# Mutating a minibinder against a DUF3006 protein

The target is the DUF3006 domain-containing protein from Psychrobacillus vulpis.

Target sequence: MRKERSLVKWSKYTIDQFDKEIAVLLKYPEETEKLLLPRSQFNDTFQEGDIVHICKQNETYEIRQLKEETQHQKEKIQNLIEELKKNGGARHL

Starting binder sequence: QSMVEIFLEAIKKNSGSMLRKAIMDYLIERAKEMSPEDKELLYNYMMKNGYSRKYRKRLFKKLKQ

Computed backbone of the complex, before any changes:
Amino acid sequence: MRKERSLVKWSKYTIDQFDKEIAVLLKYPEETEKLLLPRSQFNDTFQEGDIVHICKQNETYEIRQLKEETQHQKEKIQNLIEELKKNGGARHL
Amino acid sequence: QSMVEIFLEAIKKNSGSMLRKAIMDYLIERAKEMSPEDKELLYNYMMKNGYSRKYRKRLFKKLKQ
């Protein structure tokens, strides 16, 4: 009989910060759960703020960038910032 | 209510690391244009909320210029 529990479960995280040898991730979207991974799990293409998909398999983690979702969230946030500028009464940035 | 207060309140009302980083980037970039009171408010917020050494160093560099 196969050993399968198989179930590969992907969860979304935001890369909160890279601090020395540690990457700090927050579970998306509530960000109430923290995951700490070695910085070495992330190559140079990963940036703080990126949304990633993470799957734990045994003692290892597989990480995928969600580039389009990251971009979508950046645009949403940019729109919010523009609204905040209007509410603050500031004409210039 | 000052611009800095409005932006910091937005962080409190909207959870999100990406939003917080974007607001911090914006505020730090404009720090030299802030009143002394707003500069202190931003600095105190960063200290209270445990911002990384990178962000604090950027703020100091921006204010020294």
């Amino acid at each position: 009989m196969r050993k399968e529990r198989s179930l590969v479960k992907w969860s979304k995280y935001t890369i909160d910060q890279f601090d020395k040898e540690i990457a700090v991730l927050l579970k998306y979207p509530e960000e109430t759960e923290k995951l700490l991974l070695p910085r070495s799990q992330f190559n140079d293409t990963f940036q703080e703020g990126d949304i990633v998909h993470i799957c734990k398999q045994n003692e290892t983690y597989e990480i995928r960038q969600l580039k389009e979702e990251t971009q979508h969230q950046k645009e949403k946030i940019q729109n919010l910032i523009e609204e905040l500028k209007k509410n603050g009464g500031a004409r210039h940035l | 209510q000052s611009m800095v207060e409005i932006f910091l309140e937005a962080i409190k009302k909207n959870s999100g690391s990406m939003l917080r980083k974007a607001i911090m980037d914006y505020l730090i970039e404009r720090a030299k244009e802030m009143s002394p009171e707003d500069k202190e408010l931003l600095y105190n917020y960063m200290m209270k909320n445990g911002y990384s050494r990178k962000y604090r160093k950027r703020l100091f560099k921006k204010l020294k210029q």

All structures and binding outcomes here are computed predictions, with no experimental measurements behind them.

## Round 1: F7D/Y26V

The predicted effect of F7D/Y26V on affinity is strongly detrimental. In the starting binder, F7 on helix 1 rests against target L84 and K85, and Y26 on helix 2 meets the same lysine. The variant cannot be placed reliably on the target. Losing aromatic cover over this target helix is a likely cause, though the two mutations cannot be separated.

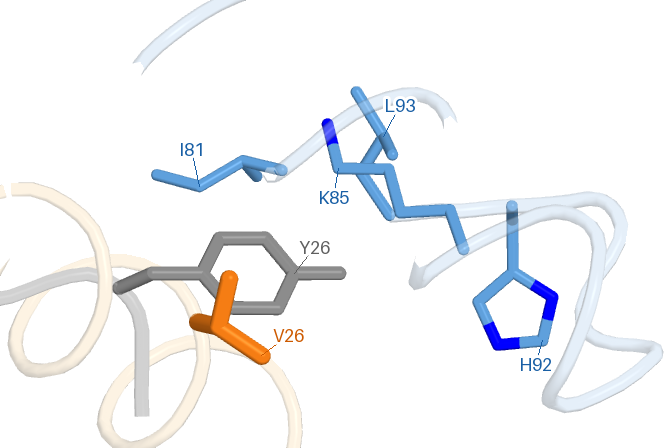
Y26V laid onto the earlier pose, with the old side chain gray, the new one orange, and target I81, K85, H92 and L93 blue. Throughout, dashed lines are the polar contacts of just the one model drawn; the text goes by what most predictions agree on, which may be fewer bonds.

## Round 2: L19F/R53L

The L19F/R53L variant is assessed next, and its predicted binding is on par with that of the incumbent, the starting design, which stays. Leucine and phenylalanine at binder position 19 both contact target I77 and L80, so the ring finds no new partner. Binder position 53 makes no lasting contact in either form.

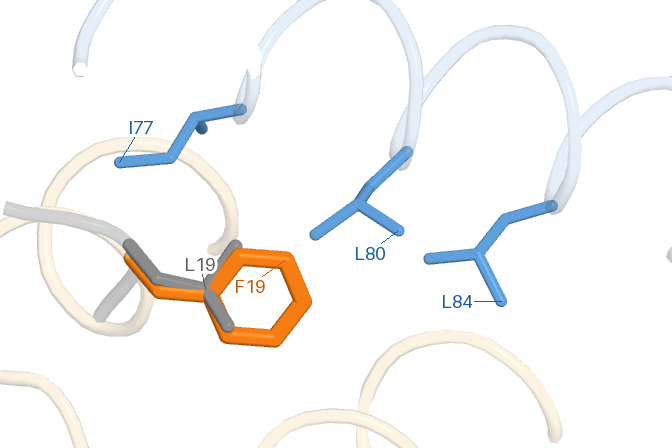
L19F beside target I77, L80 and L84.

## Round 3: N14I/A22L

For N14I/A22L, the computed strength of binding shrinks. Binder loop position 14 only grazes target L80, before and after. On helix 2, A22 lightly brushes target I77 and I81, whereas L22 settles against I77. Binder S17 also trades its hydrogen bond to target D16 for one to E31, which may offset the added packing.

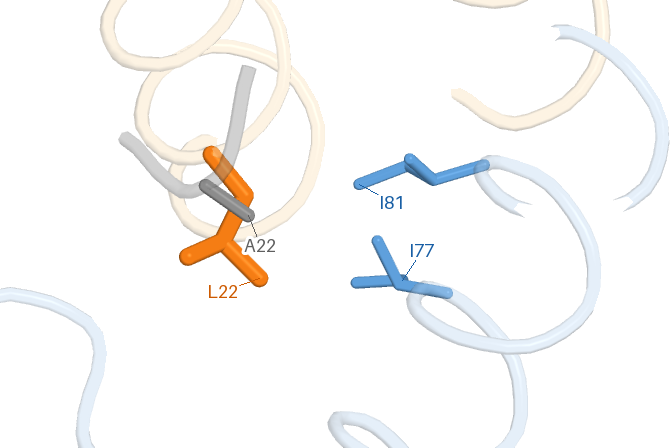
A22L beside target I77 and I81.

## Round 4: A22I

The modelled effect of A22I on affinity is strongly beneficial. Where alanine scarcely reaches the target helix, isoleucine lies against its K74 and I77. Binder F7 and Y26 gain contact with target I81, and binder I6 with target L84. In exchange, binder L19 leaves target L80, and binder K21 loses its salt bridge to target E48.

The branched side chain probably fills a gap and seats both binder helices better. This variant becomes the incumbent.

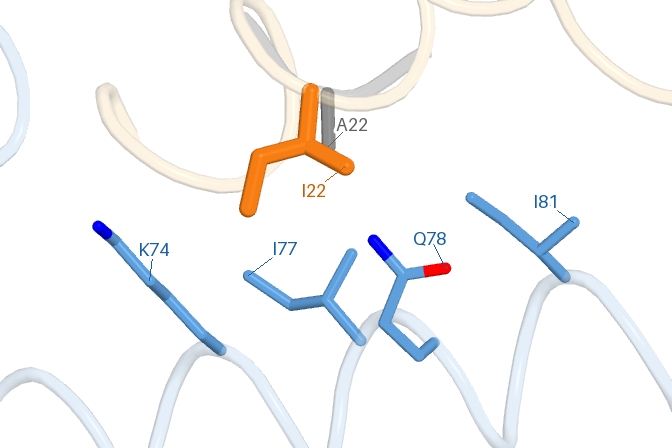
A22I among target K74, I77, Q78 and I81.

## Round 5: F7M/K54R

Turning to F7M/K54R, predicted binding is far weaker than the incumbent's. Binder M7 keeps the ring's contacts with target I81 and L84 and adds K85, while binder R54 preserves the salt bridge to target E48. Binder Y26 loses touch with target I81, but the contacts do not fully explain so large a drop.

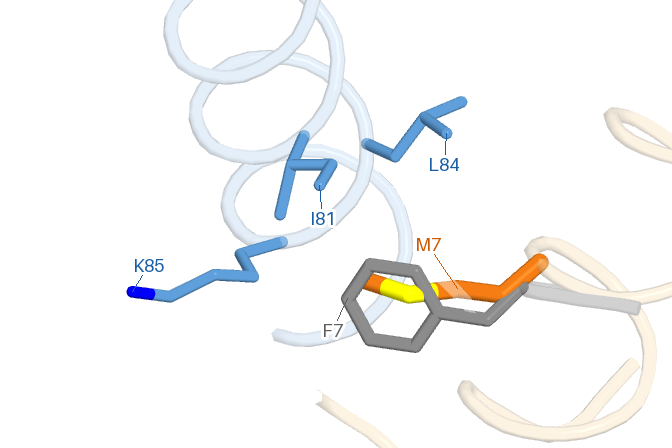
F7M beside target I81, L84 and K85.

## Round 6: I6M/I22L

With I6M/I22L, the expected strength of binding falls. The partners are unchanged: target L84 and G88 for binder position 6, target K74 and I77 for position 22. Leucine branches farther from the backbone than isoleucine and may fit less well, but here, as in round 3, it comes with another mutation.

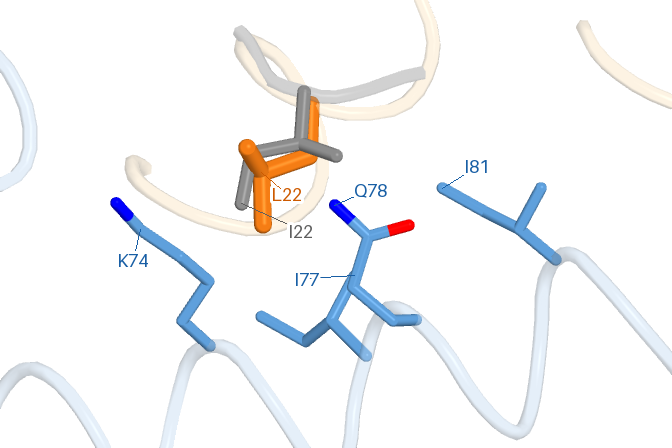
I22L among target K74, I77, Q78 and I81.

## Round 7: S17D

The computed effect of S17D on affinity is severely detrimental. Binder S17 hydrogen-bonds to target D16 and has a backbone hydrogen bond with target E31. With aspartate, no dependable binding arrangement emerges, plausibly because these two acidic residues repel the new negative charge.

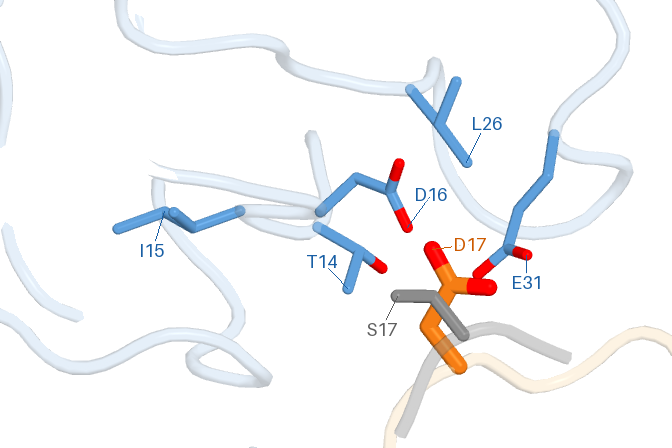
S17D laid onto the earlier pose, near target T14, D16 and E31.

## Round 8: S17K/K21H

The variant assessed here is S17K/K21H, and its modelled binding is much weaker than the incumbent's. Binder K21 normally joins S17 at target D16, forming a salt bridge and a hydrogen bond to its backbone. Replacing both leaves the binder's placement uncertain. Lysine at 17 does not rescue the pair, suggesting that this acidic patch requires particular geometry as well as charge.

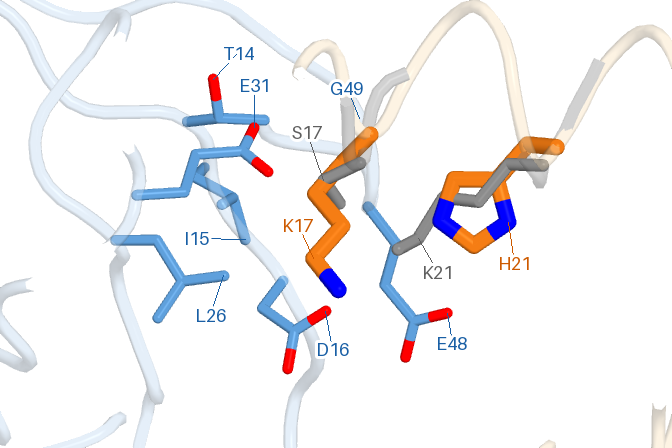
S17K/K21H near target D16, E31, E48 and G49.

## Round 9: I22V/S52D

For I22V/S52D, predicted binding strength drops sharply. Binder V22 contacts target I77 and I81 but no longer reaches K74, and binder Y26 loses target I81. Binder loop position 52 has no stable partner either way. Valine may simply be too short, although a cost from the added charge cannot be excluded.

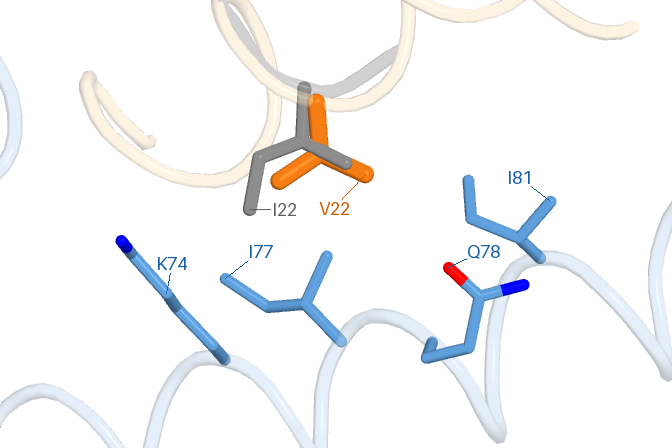
I22V among target K74, I77, Q78 and I81.

## Round 10: F7K

The expected effect of F7K on affinity is strongly detrimental. Binder F7 covers target I81 and L84, whereas the lysine variant has no trustworthy placement. This mutation isolates position 7, and suggests that a flexible, charged chain is a poor substitute for a ring on that hydrophobic surface.

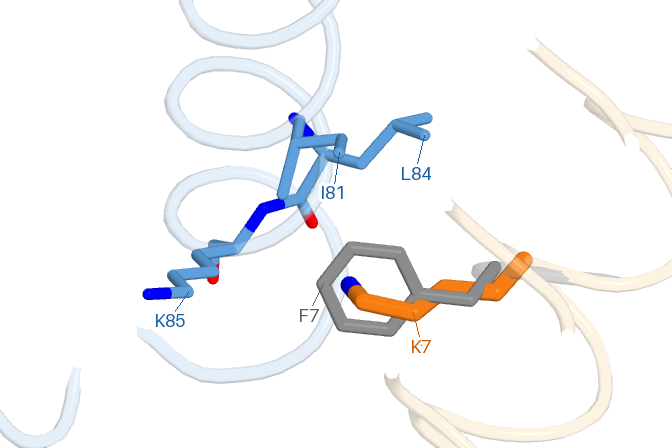
F7K beside target I81, L84 and K85.

## Round 11: K21N/I23F

Next comes K21N/I23F, whose computed binding is weaker than the incumbent's. Binder I23 contacts only target I81, while F23 spreads across I77, L80, I81 and L84. Binder N21, however, merely skims target D16 and G49, and both it and S17 lose their bonds to D16. The broader packing apparently fails to repay the loss of this polar anchor.

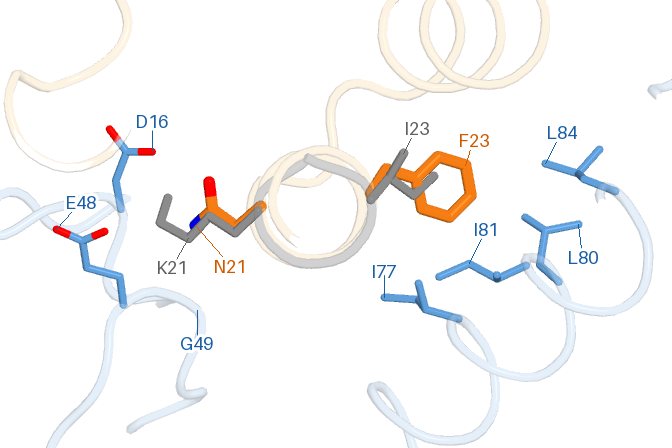
K21N/I23F with target D16, E48, G49, I77, L80, I81 and L84.

## Round 12: F7Y/I23L

With F7Y/I23L, modelled binding strength shrinks greatly. Binder Y7 retains target L84 but loses I81, which binder position 23 contacts both before and after. Tyrosine's hydroxyl may be unwelcome on this nonpolar surface, though I23L could contribute. A new salt bridge from binder R20 to target E31 does not compensate.

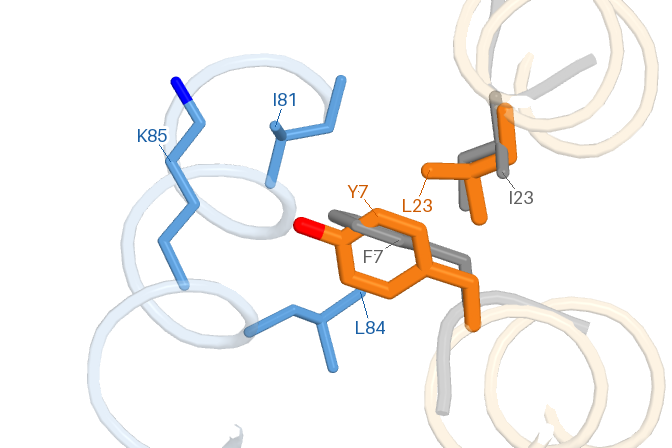
F7Y/I23L beside target I81, L84 and K85.

## Round 13: I23V/K54H

The predicted effect of I23V/K54H on affinity is heavily detrimental. Binder V23 still meets target I81, but binder Y26 no longer does. On helix 4, the shorter, mostly neutral H54 gives up lysine's salt bridge to target E48. Either loss could matter.

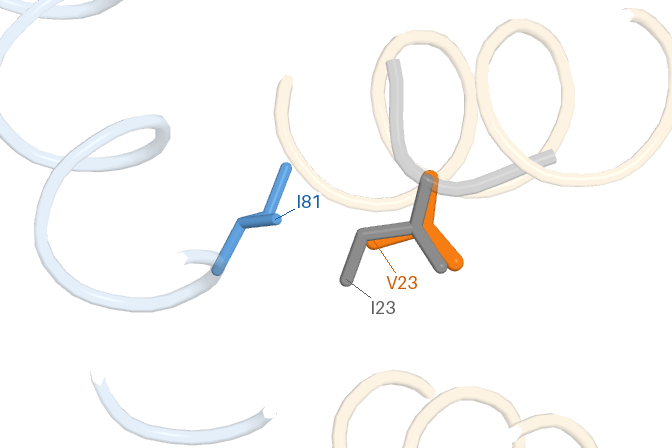
I23V beside target I81.

## Round 14: L19S

When L19S is assessed, its expected binding is far weaker than the incumbent's. Binder L19 lies against target I77, while serine instead contacts target Y28 and forms hydrogen bonds with E31 and Q73. The whole binder shifts: S17 loses target D16 and E31, and M18 loses target I51. A polar group here seems to favor a different, poorer arrangement.

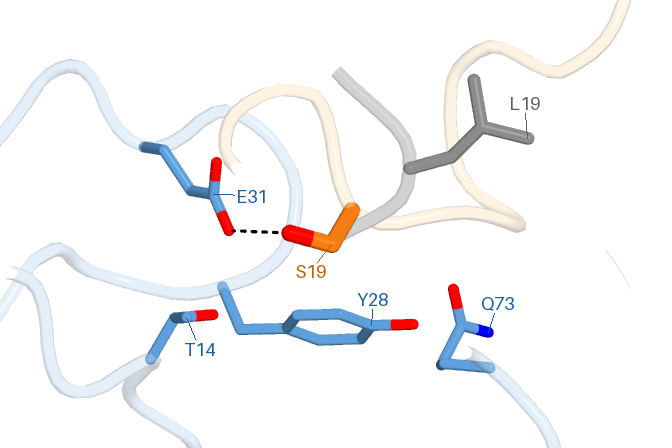
L19S with the old binder laid onto the new pose, near target Y28, E31 and Q73.

## Round 15: M18Q

For M18Q, the computed strength of binding falls steeply. Binder M18 nestles between target strand residue I51 and helix residues T70, Q73, K74 and I77. Glutamine lies against only G49 and I77 of the target, with a hydrogen bond to the T70 backbone. Although similar in length, it is probably too polar to fill this site as methionine does.

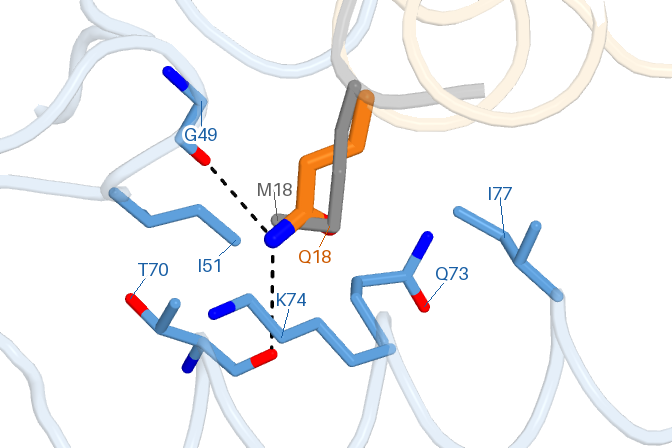
M18Q among target G49, I51, T70, Q73, K74 and I77.

## Round 16: N44D/R53E

The modelled effect of N44D/R53E on affinity is beneficial, and both mutations join A22I in the incumbent. Neither binder position, on helices 3 and 4 respectively, holds a persistent target contact before or after, so contacts do not explain the gain. The more negative charge might act through the binder's own fold or through longer-range electrostatics.

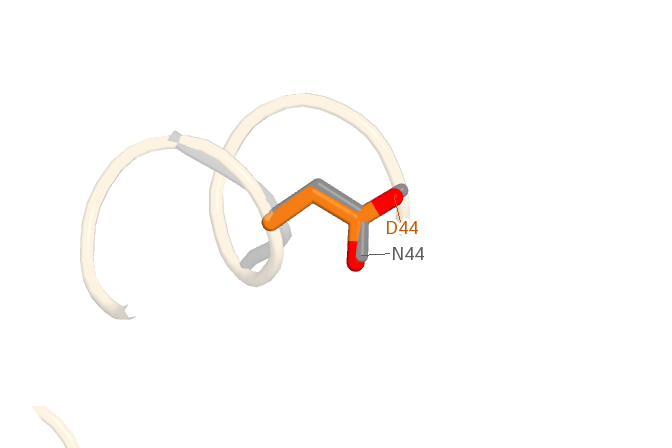
N44D, with no target residue close enough to be drawn.

## Round 17: G16S/L19A

The variant assessed now is G16S/L19A, and its predicted binding is stronger than the incumbent's, so both mutations are kept. Binder loop position 16 still only brushes target E31. Binder A19 retains leucine's contact with target I77, and binder Y26 gains target K85. Position 19 seems to need nonpolar character more than bulk, although neither mutation can take the credit alone.

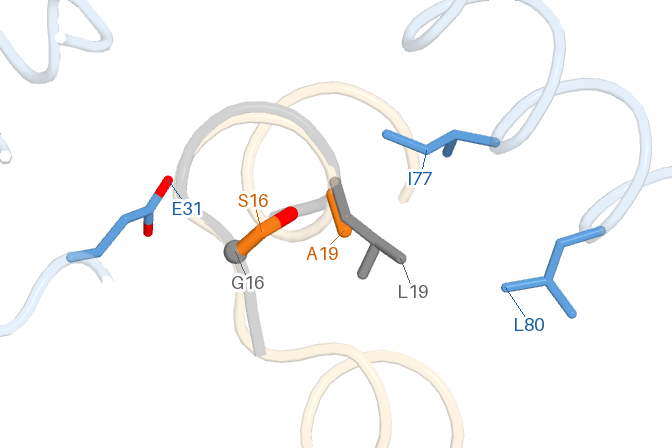
G16S/L19A near target E31, I77 and L80.

## The final design: G16S/L19A/A22I/N44D/R53E

The best design overall has a confidently modelled interface and is predicted to bind far more strongly than the start.

Final sequence: QSMVEIFLEAIKKNSSSMARKIIMDYLIERAKEMSPEDKELLYDYMMKNGYSEKYRKRLFKKLKQ

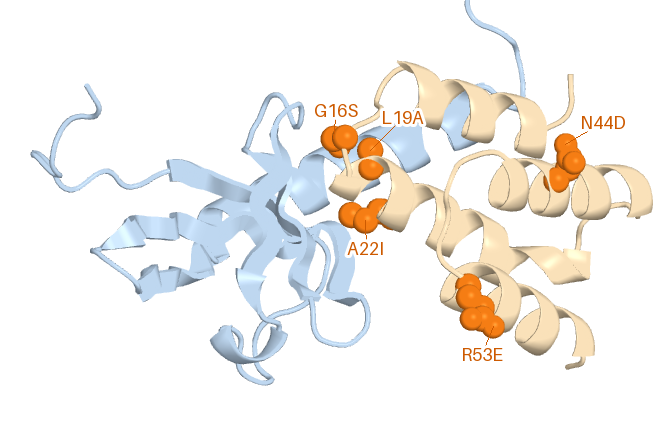
The whole final complex, target pale blue and binder pale orange, with side chains that differ from the start as orange spheres.

## What this target wants from a binder

The predictions favor hydrophobic cover along the target helix from T70 to K85. Single mutations support phenylalanine at binder position 7, methionine at 18 and isoleucine at 22, with I6, I23 and Y26 completing the surface. Binder position 19 accommodates nonpolar side chains of several sizes.

They also favor a precise polar anchor, with the binder's small S17 and long, positive K21 engaging target D16. Binder K54 pairs with target E48, though its contribution is never isolated. Away from the interface, binder D44 and E53 are favored as a pair.

The changes to avoid are charge at binder positions 7 and 17, and polar side chains at 18 and 19. Even conservative swaps at 7, 22 and 23 deserve caution, since every paired mutation containing one is predicted to weaken binding.